# Mutating a minibinder against endoribonuclease YbeY

The target was endoribonuclease YbeY from Aquificota.

Target sequence: MNRILINKELGDRSITKKFVKEAVEKILEHLNIDNVEISITLTDDSTIKEINRQWRGKDKPTDVLSFPIDEKPPKYRYRILGDVVISLPYAKKQAEEIGLPYREEIIRLLIHGILHLLGYDHERSEKEAQVMFSLQDEIFENIRSYFSRTTQT

Starting minibinder, 63 residues: DKAEIFLASVRILEMFLKKSGSKEYIPPIEELRKALKDGDYDPEDLKVYFKARRILRRYFFSK

The predicted pose of the binder on its target:
Amino acid sequence: MNRILINKELGDRSITKKFVKEAVEKILEHLNIDNVEISITLTDDSTIKEINRQWRGKDKPTDVLSFPIDEKPPKYRYRILGDVVISLPYAKKQAEEIGLPYREEIIRLLIHGILHLLGYDHERSEKEAQVMFSLQDEIFENIRSYFSRTTQT
Amino acid sequence: DKAEIFLASVRILEMFLKKSGSKEYIPPIEELRKALKDGDYDPEDLKVYFKARRILRRYFFSK
């Protein structure tokens, strides 16, 4: 069992806490990961821009930020993987630009953010980038198929 | 580097905890920011971070 803490700062009816929780659970299940704690923050462009500026020294919006902690407190069942921050309006605009359904773009960003929490990287080497993107695509196809089946029932 | 990640995480924890209506989180977060300001990181700082994280869980799982 995993602990998924969701802070939704925007009233967006298509991206519910339930949807995000289920998506994250499926991602972790695919990765065979258990007994972890993750926080997910769903926010706006101005907030993610401020966080990005303070951490990376960039003062502009982005789609997703990941803060890998990877620590296990004494006498606590769960390993703290870290925190993921997503801008919903940025993701919505990006989904439109690439022709992807908005909910699927959120799934894609969740996968990307979680893989970064696990230590995957796409900037250090081409081999590591290929591994990460290949795994990201595999998970994405599995998850989108799951949600496609639930809409038919 | 790790200190910067913890500082960013602390900022995110604050966003959650401002909704609680409680100010219990403020002293441990202030303590952690001061300890990490110079980029140093030791096991005692990790304990303070775990305390801040425990306050977050208490808020979300005490409902």

All structures and binding effects described here were computed, and none was measured.

## Step 1: F to Y at position 61

The Y61 variant was predicted to keep the affinity of the starting design, which remained the baseline. Binder F61, in the C-terminal loop, lay against target strand residues R3 and L5. Tyrosine kept only R3, and its hydroxyl found no hydrogen-bond partner on the target.

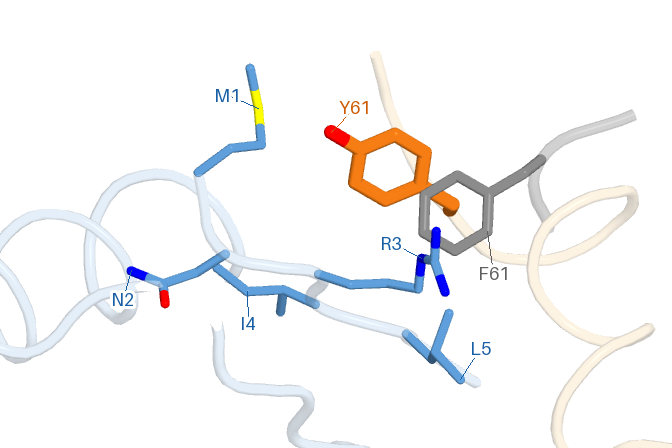
F to Y at position 61 near target R3 and L5, with the old binder laid onto the new pose, the old side chain gray, the new one orange and target residues blue. Here and below, any dashes link polar atoms that lie close in one sampled model; the text follows the consensus of the predictions, so the two can differ.

## Step 2: R to E at position 57

With this mutation, modelled binding was weaker than the baseline's. Binder R57, in helix 3, formed a salt bridge with target E37 and a hydrogen bond to Y76, although it sat near the like charge of target R3. Glutamate paired with R3 but gave up those other partners. The exchange probably cost more than it returned, especially with acidic E37 nearby.

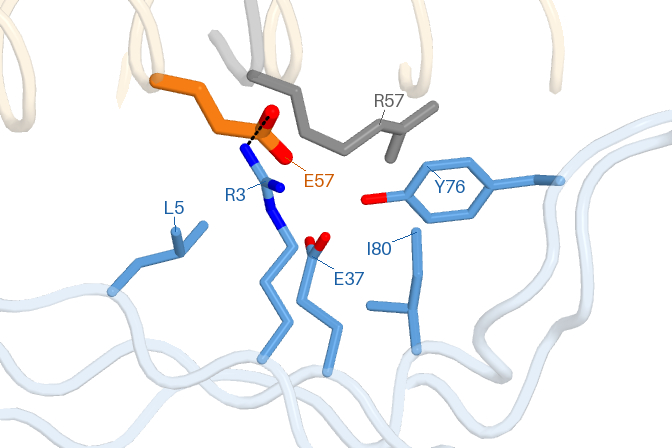
R to E at position 57, with target R3, E37 and Y76.

## Step 3: A to G at position 8

The predicted effect on binding was favorable, and G8 became part of the baseline. Binder A8, in helix 1, rested on target W55 and F67, whereas glycine hardly reached them. Further along the helix, binder I12 and M15 gained contact with target I51, and binder S9 moved its hydrogen bond from target D83 to the backbone of P68. Glycine usually destabilizes a helix, but removing the methyl may have let this one settle better against the target.

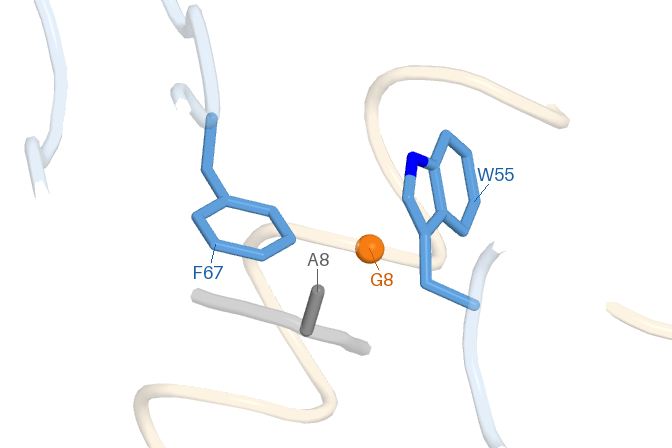
A to G at position 8, with target W55 and F67.

## Step 4: R to I at position 11

Carrying I11, the modelled complex appeared less stable than the baseline. Binder R11, in helix 1, now lay along target Q54 and hydrogen-bonded to its backbone. Isoleucine touched target Q54 and W55 but could not donate that bond, and binder S9 also lost its bond to target P68. Nonpolar contact seemed a poor substitute here.

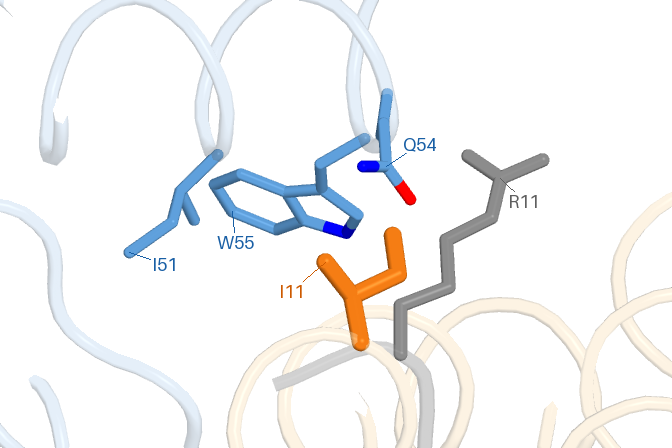
R to I at position 11, with target I51, Q54 and W55.

## Step 5: R to F at position 57

For F57, the computed verdict was strongly unfavorable. No reliable pose emerged, so there were no new contacts to interpret. Phenylalanine could supply neither the binder arginine's salt bridge to target E37 nor its hydrogen bond to Y76, a plausible cause of the loss.

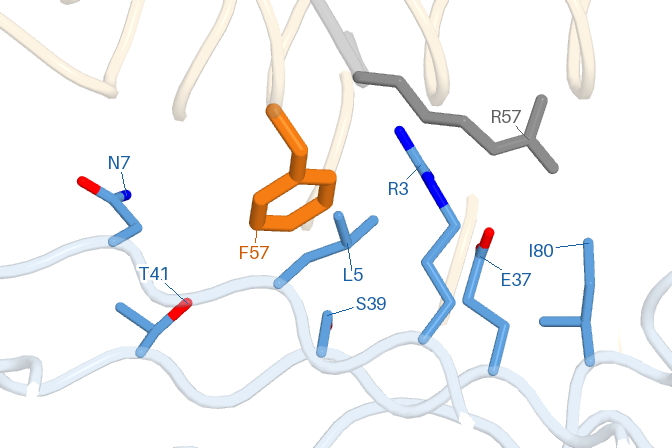
R to F at position 57, with target R3, L5, E37 and I80.

## Step 6: R to W at position 57

The W57 variant was predicted to lose a great deal of affinity, and its placement on the target was also uncertain. Tryptophan has a hydrogen-bond donor, but it is bulky and uncharged. Together, the substitutions at this binder position suggested that the site between target E37 and Y76 preferred a flexible, positive side chain.

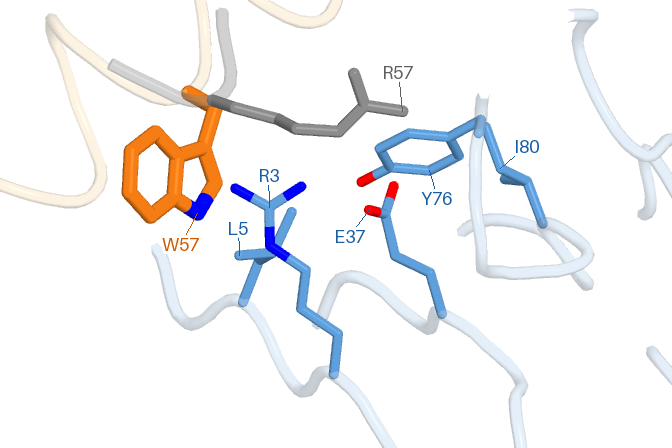
R to W at position 57, with target R3, E37 and Y76.

## Step 7: I to F at position 5

With F5, modelled binding was much weaker than the baseline's. Binder I5, early in helix 1, sat on target P68, and the ring extended that contact to F67. However, binder S9 lost its bond to target P68, returning to D83, and binder I12 left target I51. The larger side chain may have disturbed the seating gained with G8.

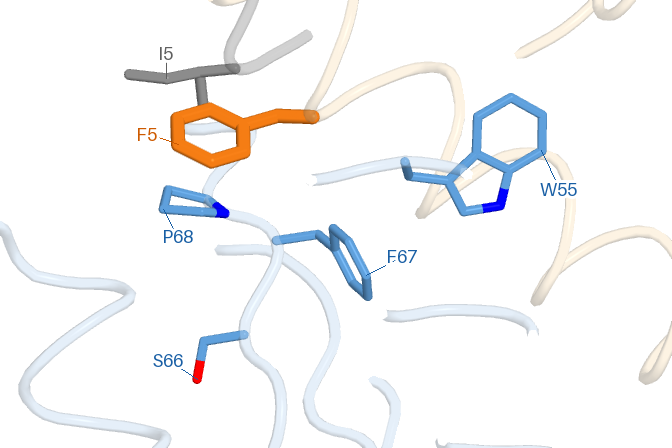
I to F at position 5, with target W55, F67 and P68.

## Step 8: Y to H at position 49

The predicted effect of H49 was very unfavorable. Binder Y49, in helix 3, covered I69 on a target loop, and with histidine the complex could not be modelled with confidence. A smaller, more polar ring would be expected to cover isoleucine less well, though that explanation remained tentative.

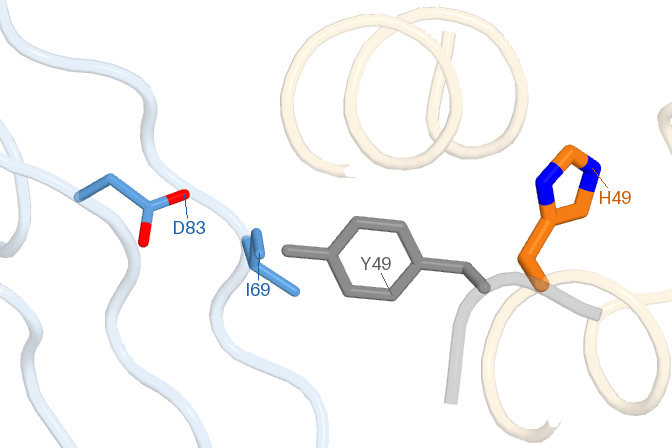
Y to H at position 49, with target I69 and D83.

## Step 9: I to V at position 5

With valine here, the computed complex appeared less stable than the baseline. Binder V5 still touched target P68, as I5 had, while elsewhere binder L46 lost target E71 and binder F16 gained target N7. These changes did not clearly explain the result. Since both a larger and a smaller residue fared worse, isoleucine may simply have been the right size.

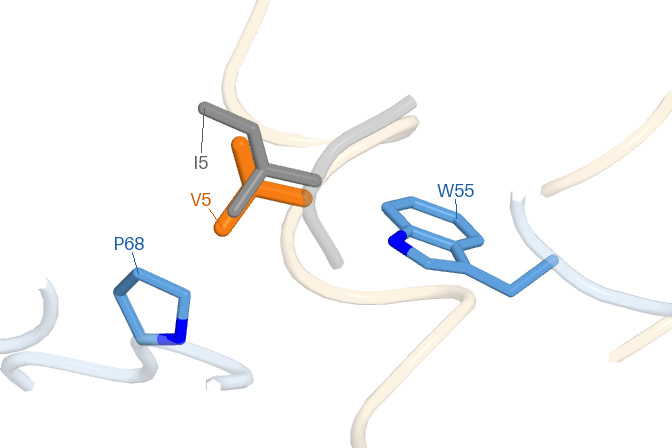
I to V at position 5, with target W55 and P68.

## Step 10: I to L at position 12

For L12, the computed verdict was strongly favorable, and the mutation joined G8 in the baseline. Binder I12, in helix 1, contacted target I51, F67 and V85. Leucine kept F67 and V85, released I51, and reached W55 and D83. Binder R11 also came onto target W55, and binder F61 gained a main-chain hydrogen bond with target I6.

Leucine branches one carbon further from the backbone than isoleucine and is more comfortable in a helix. Either property could have helped it fit this largely hydrophobic patch.

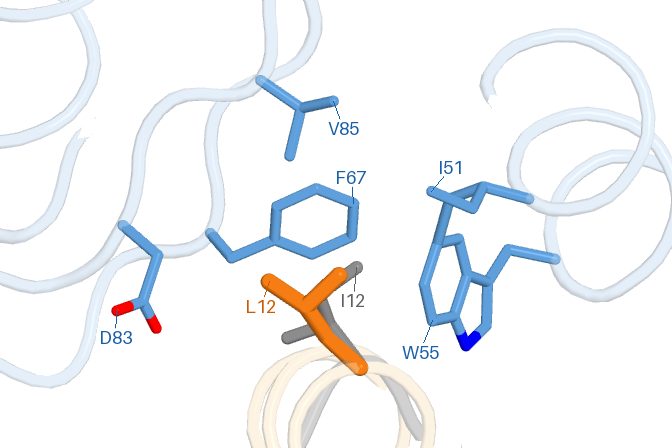
I to L at position 12, with target I51, W55, F67, D83 and V85.

## Step 11: F to Y at position 16

The Y16 variant was predicted to lose affinity relative to the new baseline. By now binder F16, in helix 1, only grazed target N7. Tyrosine gained packing and a hydrogen bond with target strand residue T41, so the contacts did not account for the loss. The cost of taking a hydroxyl out of water was one possibility.

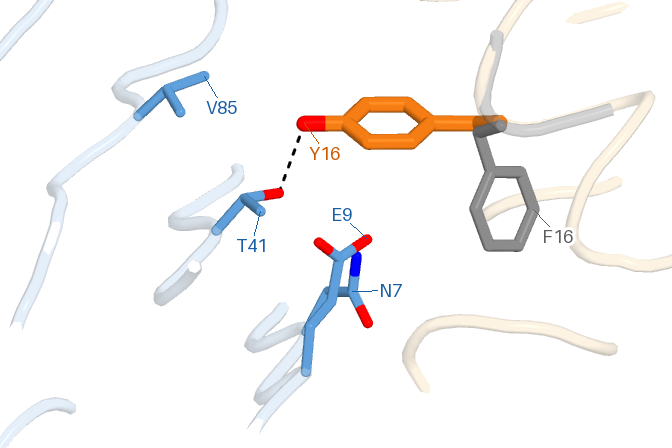
F to Y at position 16, with target N7 and T41.

## Step 12: R to I at position 11

On the background containing L12, modelled binding with I11 was weaker than the baseline's. Binder R11 had touched target W55 and bonded to the Q54 backbone; isoleucine contacted target I51, Q54 and W55 without that bond. Binder S9 again lost its bond to target P68, and binder L12 left target W55. The repeat strengthened the case for a polar donor here.

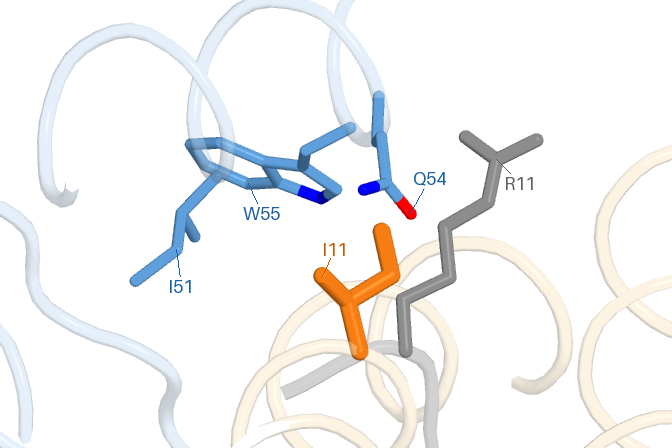
R to I at position 11, with target I51, Q54 and W55.

## Step 13: L to A at position 56

The predicted effect of A56 was very unfavorable. Binder L56, in helix 3, only brushed target L5 and D83, and alanine made no persistent contact. So small a direct loss hardly explained the outcome. Binder F50, R57 and F60 also lost contact with target P74, Y76 and L5, respectively, suggesting that leucine helped hold its neighbors in place.

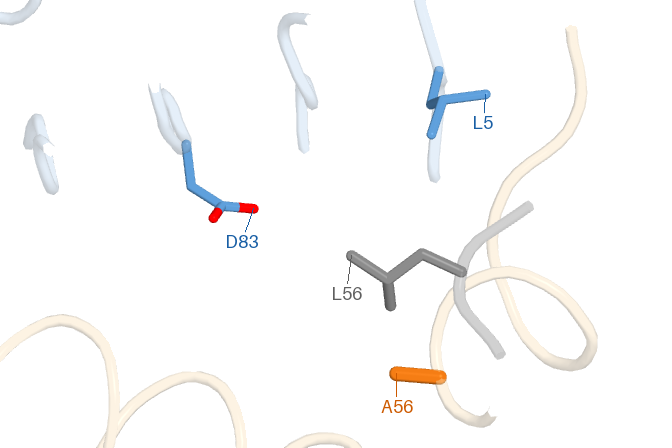
L to A at position 56, with target L5 and D83.

## Step 14: K to D at position 63

Carrying D63, the modelled complex appeared about as stable as the baseline, and the mutation was not kept. The binder's last residue made only marginal contact with target K21, whether lysine or aspartate. Reversing the charge might have been attractive, but an exposed chain end was probably too mobile to benefit.

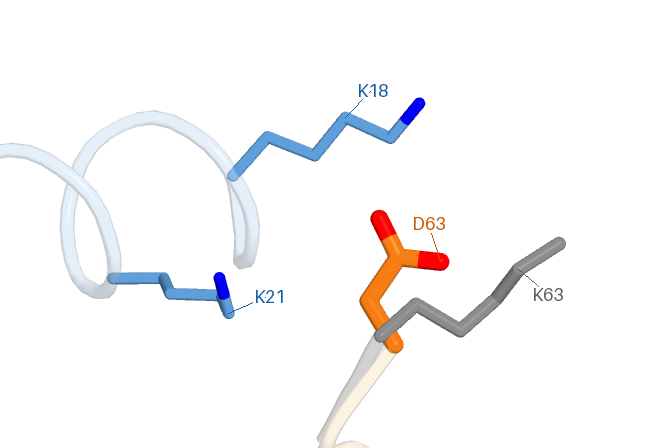
K to D at position 63, with target K18 and K21.

## Step 15: R to F at position 53

For F53, the computed verdict was strongly unfavorable. Binder R53, in helix 3, formed salt bridges with target E37 and D83 and lay against I80. Phenylalanine contacted target I69 instead, and the pose shifted, separating binder F6, S9 and L12 from target I69, P68 and W55, respectively. The arginine's charge pairing had probably fixed the binder's position.

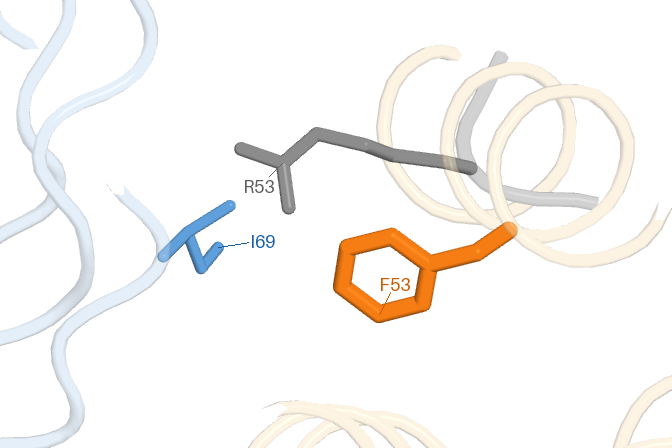
R to F at position 53 near target I69, with the old binder laid onto the new pose.

## Step 16: S to A at position 9

The A9 variant was predicted to keep the baseline's affinity and was not carried forward. Alanine retained binder S9's contact with target I69 but lost the hydrogen bond to the P68 backbone. That bond was apparently dispensable, or offset by alanine's preference for helices. Its loss in earlier steps may therefore have signalled altered seating without causing the weaker predictions.

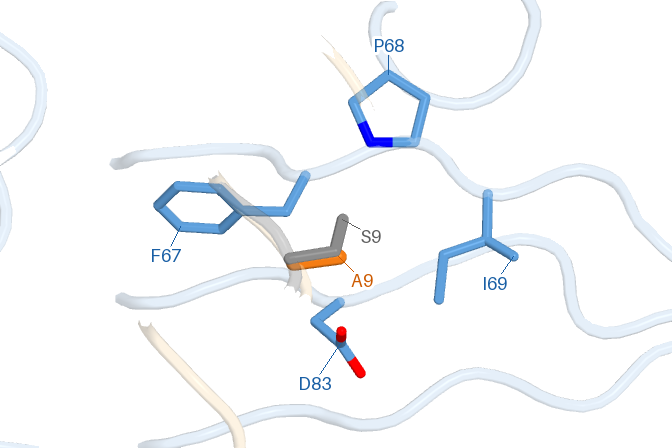
S to A at position 9, with target P68 and I69.

## Step 17: R to Y at position 53

With Y53, modelled binding was much weaker than the baseline's. Like phenylalanine, the binder's tyrosine rested on target I69, and the pose shifted with the same losses along helix 1. The salt bridges to target E37 and D83 were gone, and a neutral hydroxyl evidently could not stand in for the positive charge.

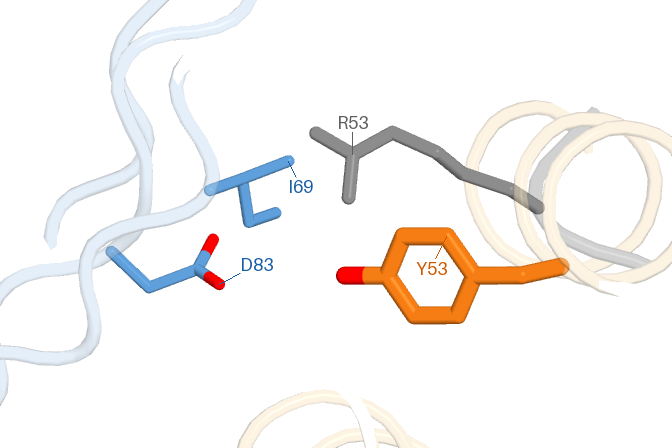
R to Y at position 53 near target I69 and D83, with the old binder laid onto the new pose.

## Step 18: F to M at position 50

The predicted effect of M50 was very unfavorable. Binder F50, in helix 3, nestled among target loop residues E71, P73, P74 and I80. Methionine kept P73 and I80 and reached Y76, but lost E71 and P74, while binder L12 left target W55. Flat aromatic rings pack well against prolines, and a flexible chain probably supported this loop less well.

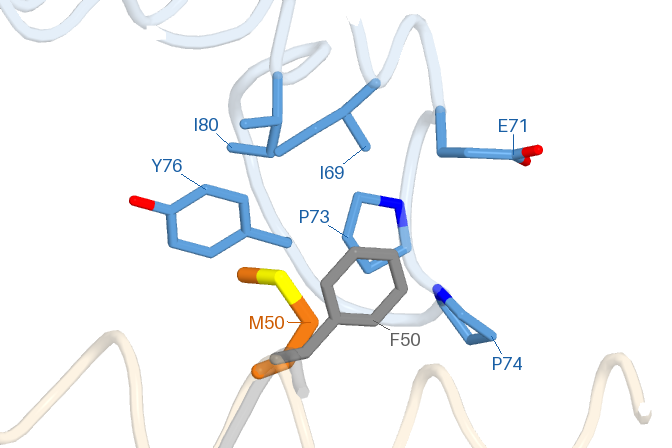
F to M at position 50, with target E71, P73, P74, Y76 and I80.

## Step 19: G to Y at position 8

Carrying Y8, the computed complex appeared far less stable than the baseline, and it had no dependable pose. Binder G8 faced target W55 and F67 with very little contact. Given that glycine had also outperformed alanine, the likely reading was that this spot had no room for a side chain, let alone a ring.

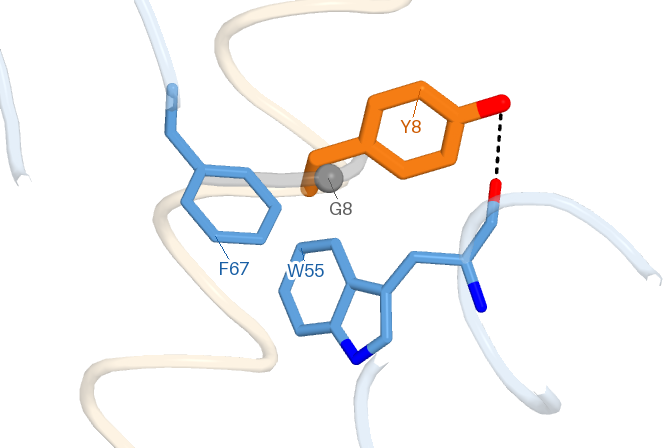
G to Y at position 8, with target W55 and F67.

## What the predictions favor against YbeY

The best design was the one from step 10, carrying A to G at position 8 and I to L at position 12. It was predicted to bind far better than the starting design, with a confidently modelled interface.

Final sequence: DKAEIFLGSVRLLEMFLKKSGSKEYIPPIEELRKALKDGDYDPEDLKVYFKARRILRRYFFSK

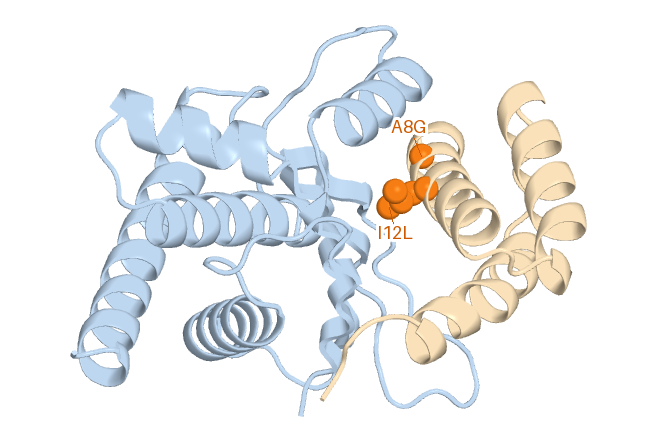
The whole final complex, with the target pale blue, the binder pale orange and side chains that differ from the start as orange spheres.

On binder helix 1, the predictions favored a close fit: glycine at position 8 opposite target W55 and F67, leucine at 12 against target W55, F67 and V85, and isoleucine at 5 on target P68. Position 11 did better with arginine bonding to the target's Q54 backbone, and 16 with phenylalanine than tyrosine.

On binder helix 3, they favored arginine at 53 for target E37 and D83, and at 57 for target E37 and Y76. Tyrosine at 49 suited target I69, phenylalanine at 50 suited target P73 and P74, and leucine at 56 mattered despite little direct contact. In the binder's tail, F60 and F61 lay along the target strand around I6. Positions 9, 61 and 63 tolerated the substitutions tried.

The changes to avoid, by these predictions, were bulk at binder positions 5 and 8, aromatics in place of arginine at 53 or 57, charge reversal at 57, and smaller side chains at 5, 49, 50 or 56. Extra contacts at the mutated residue were no guarantee of better predicted binding.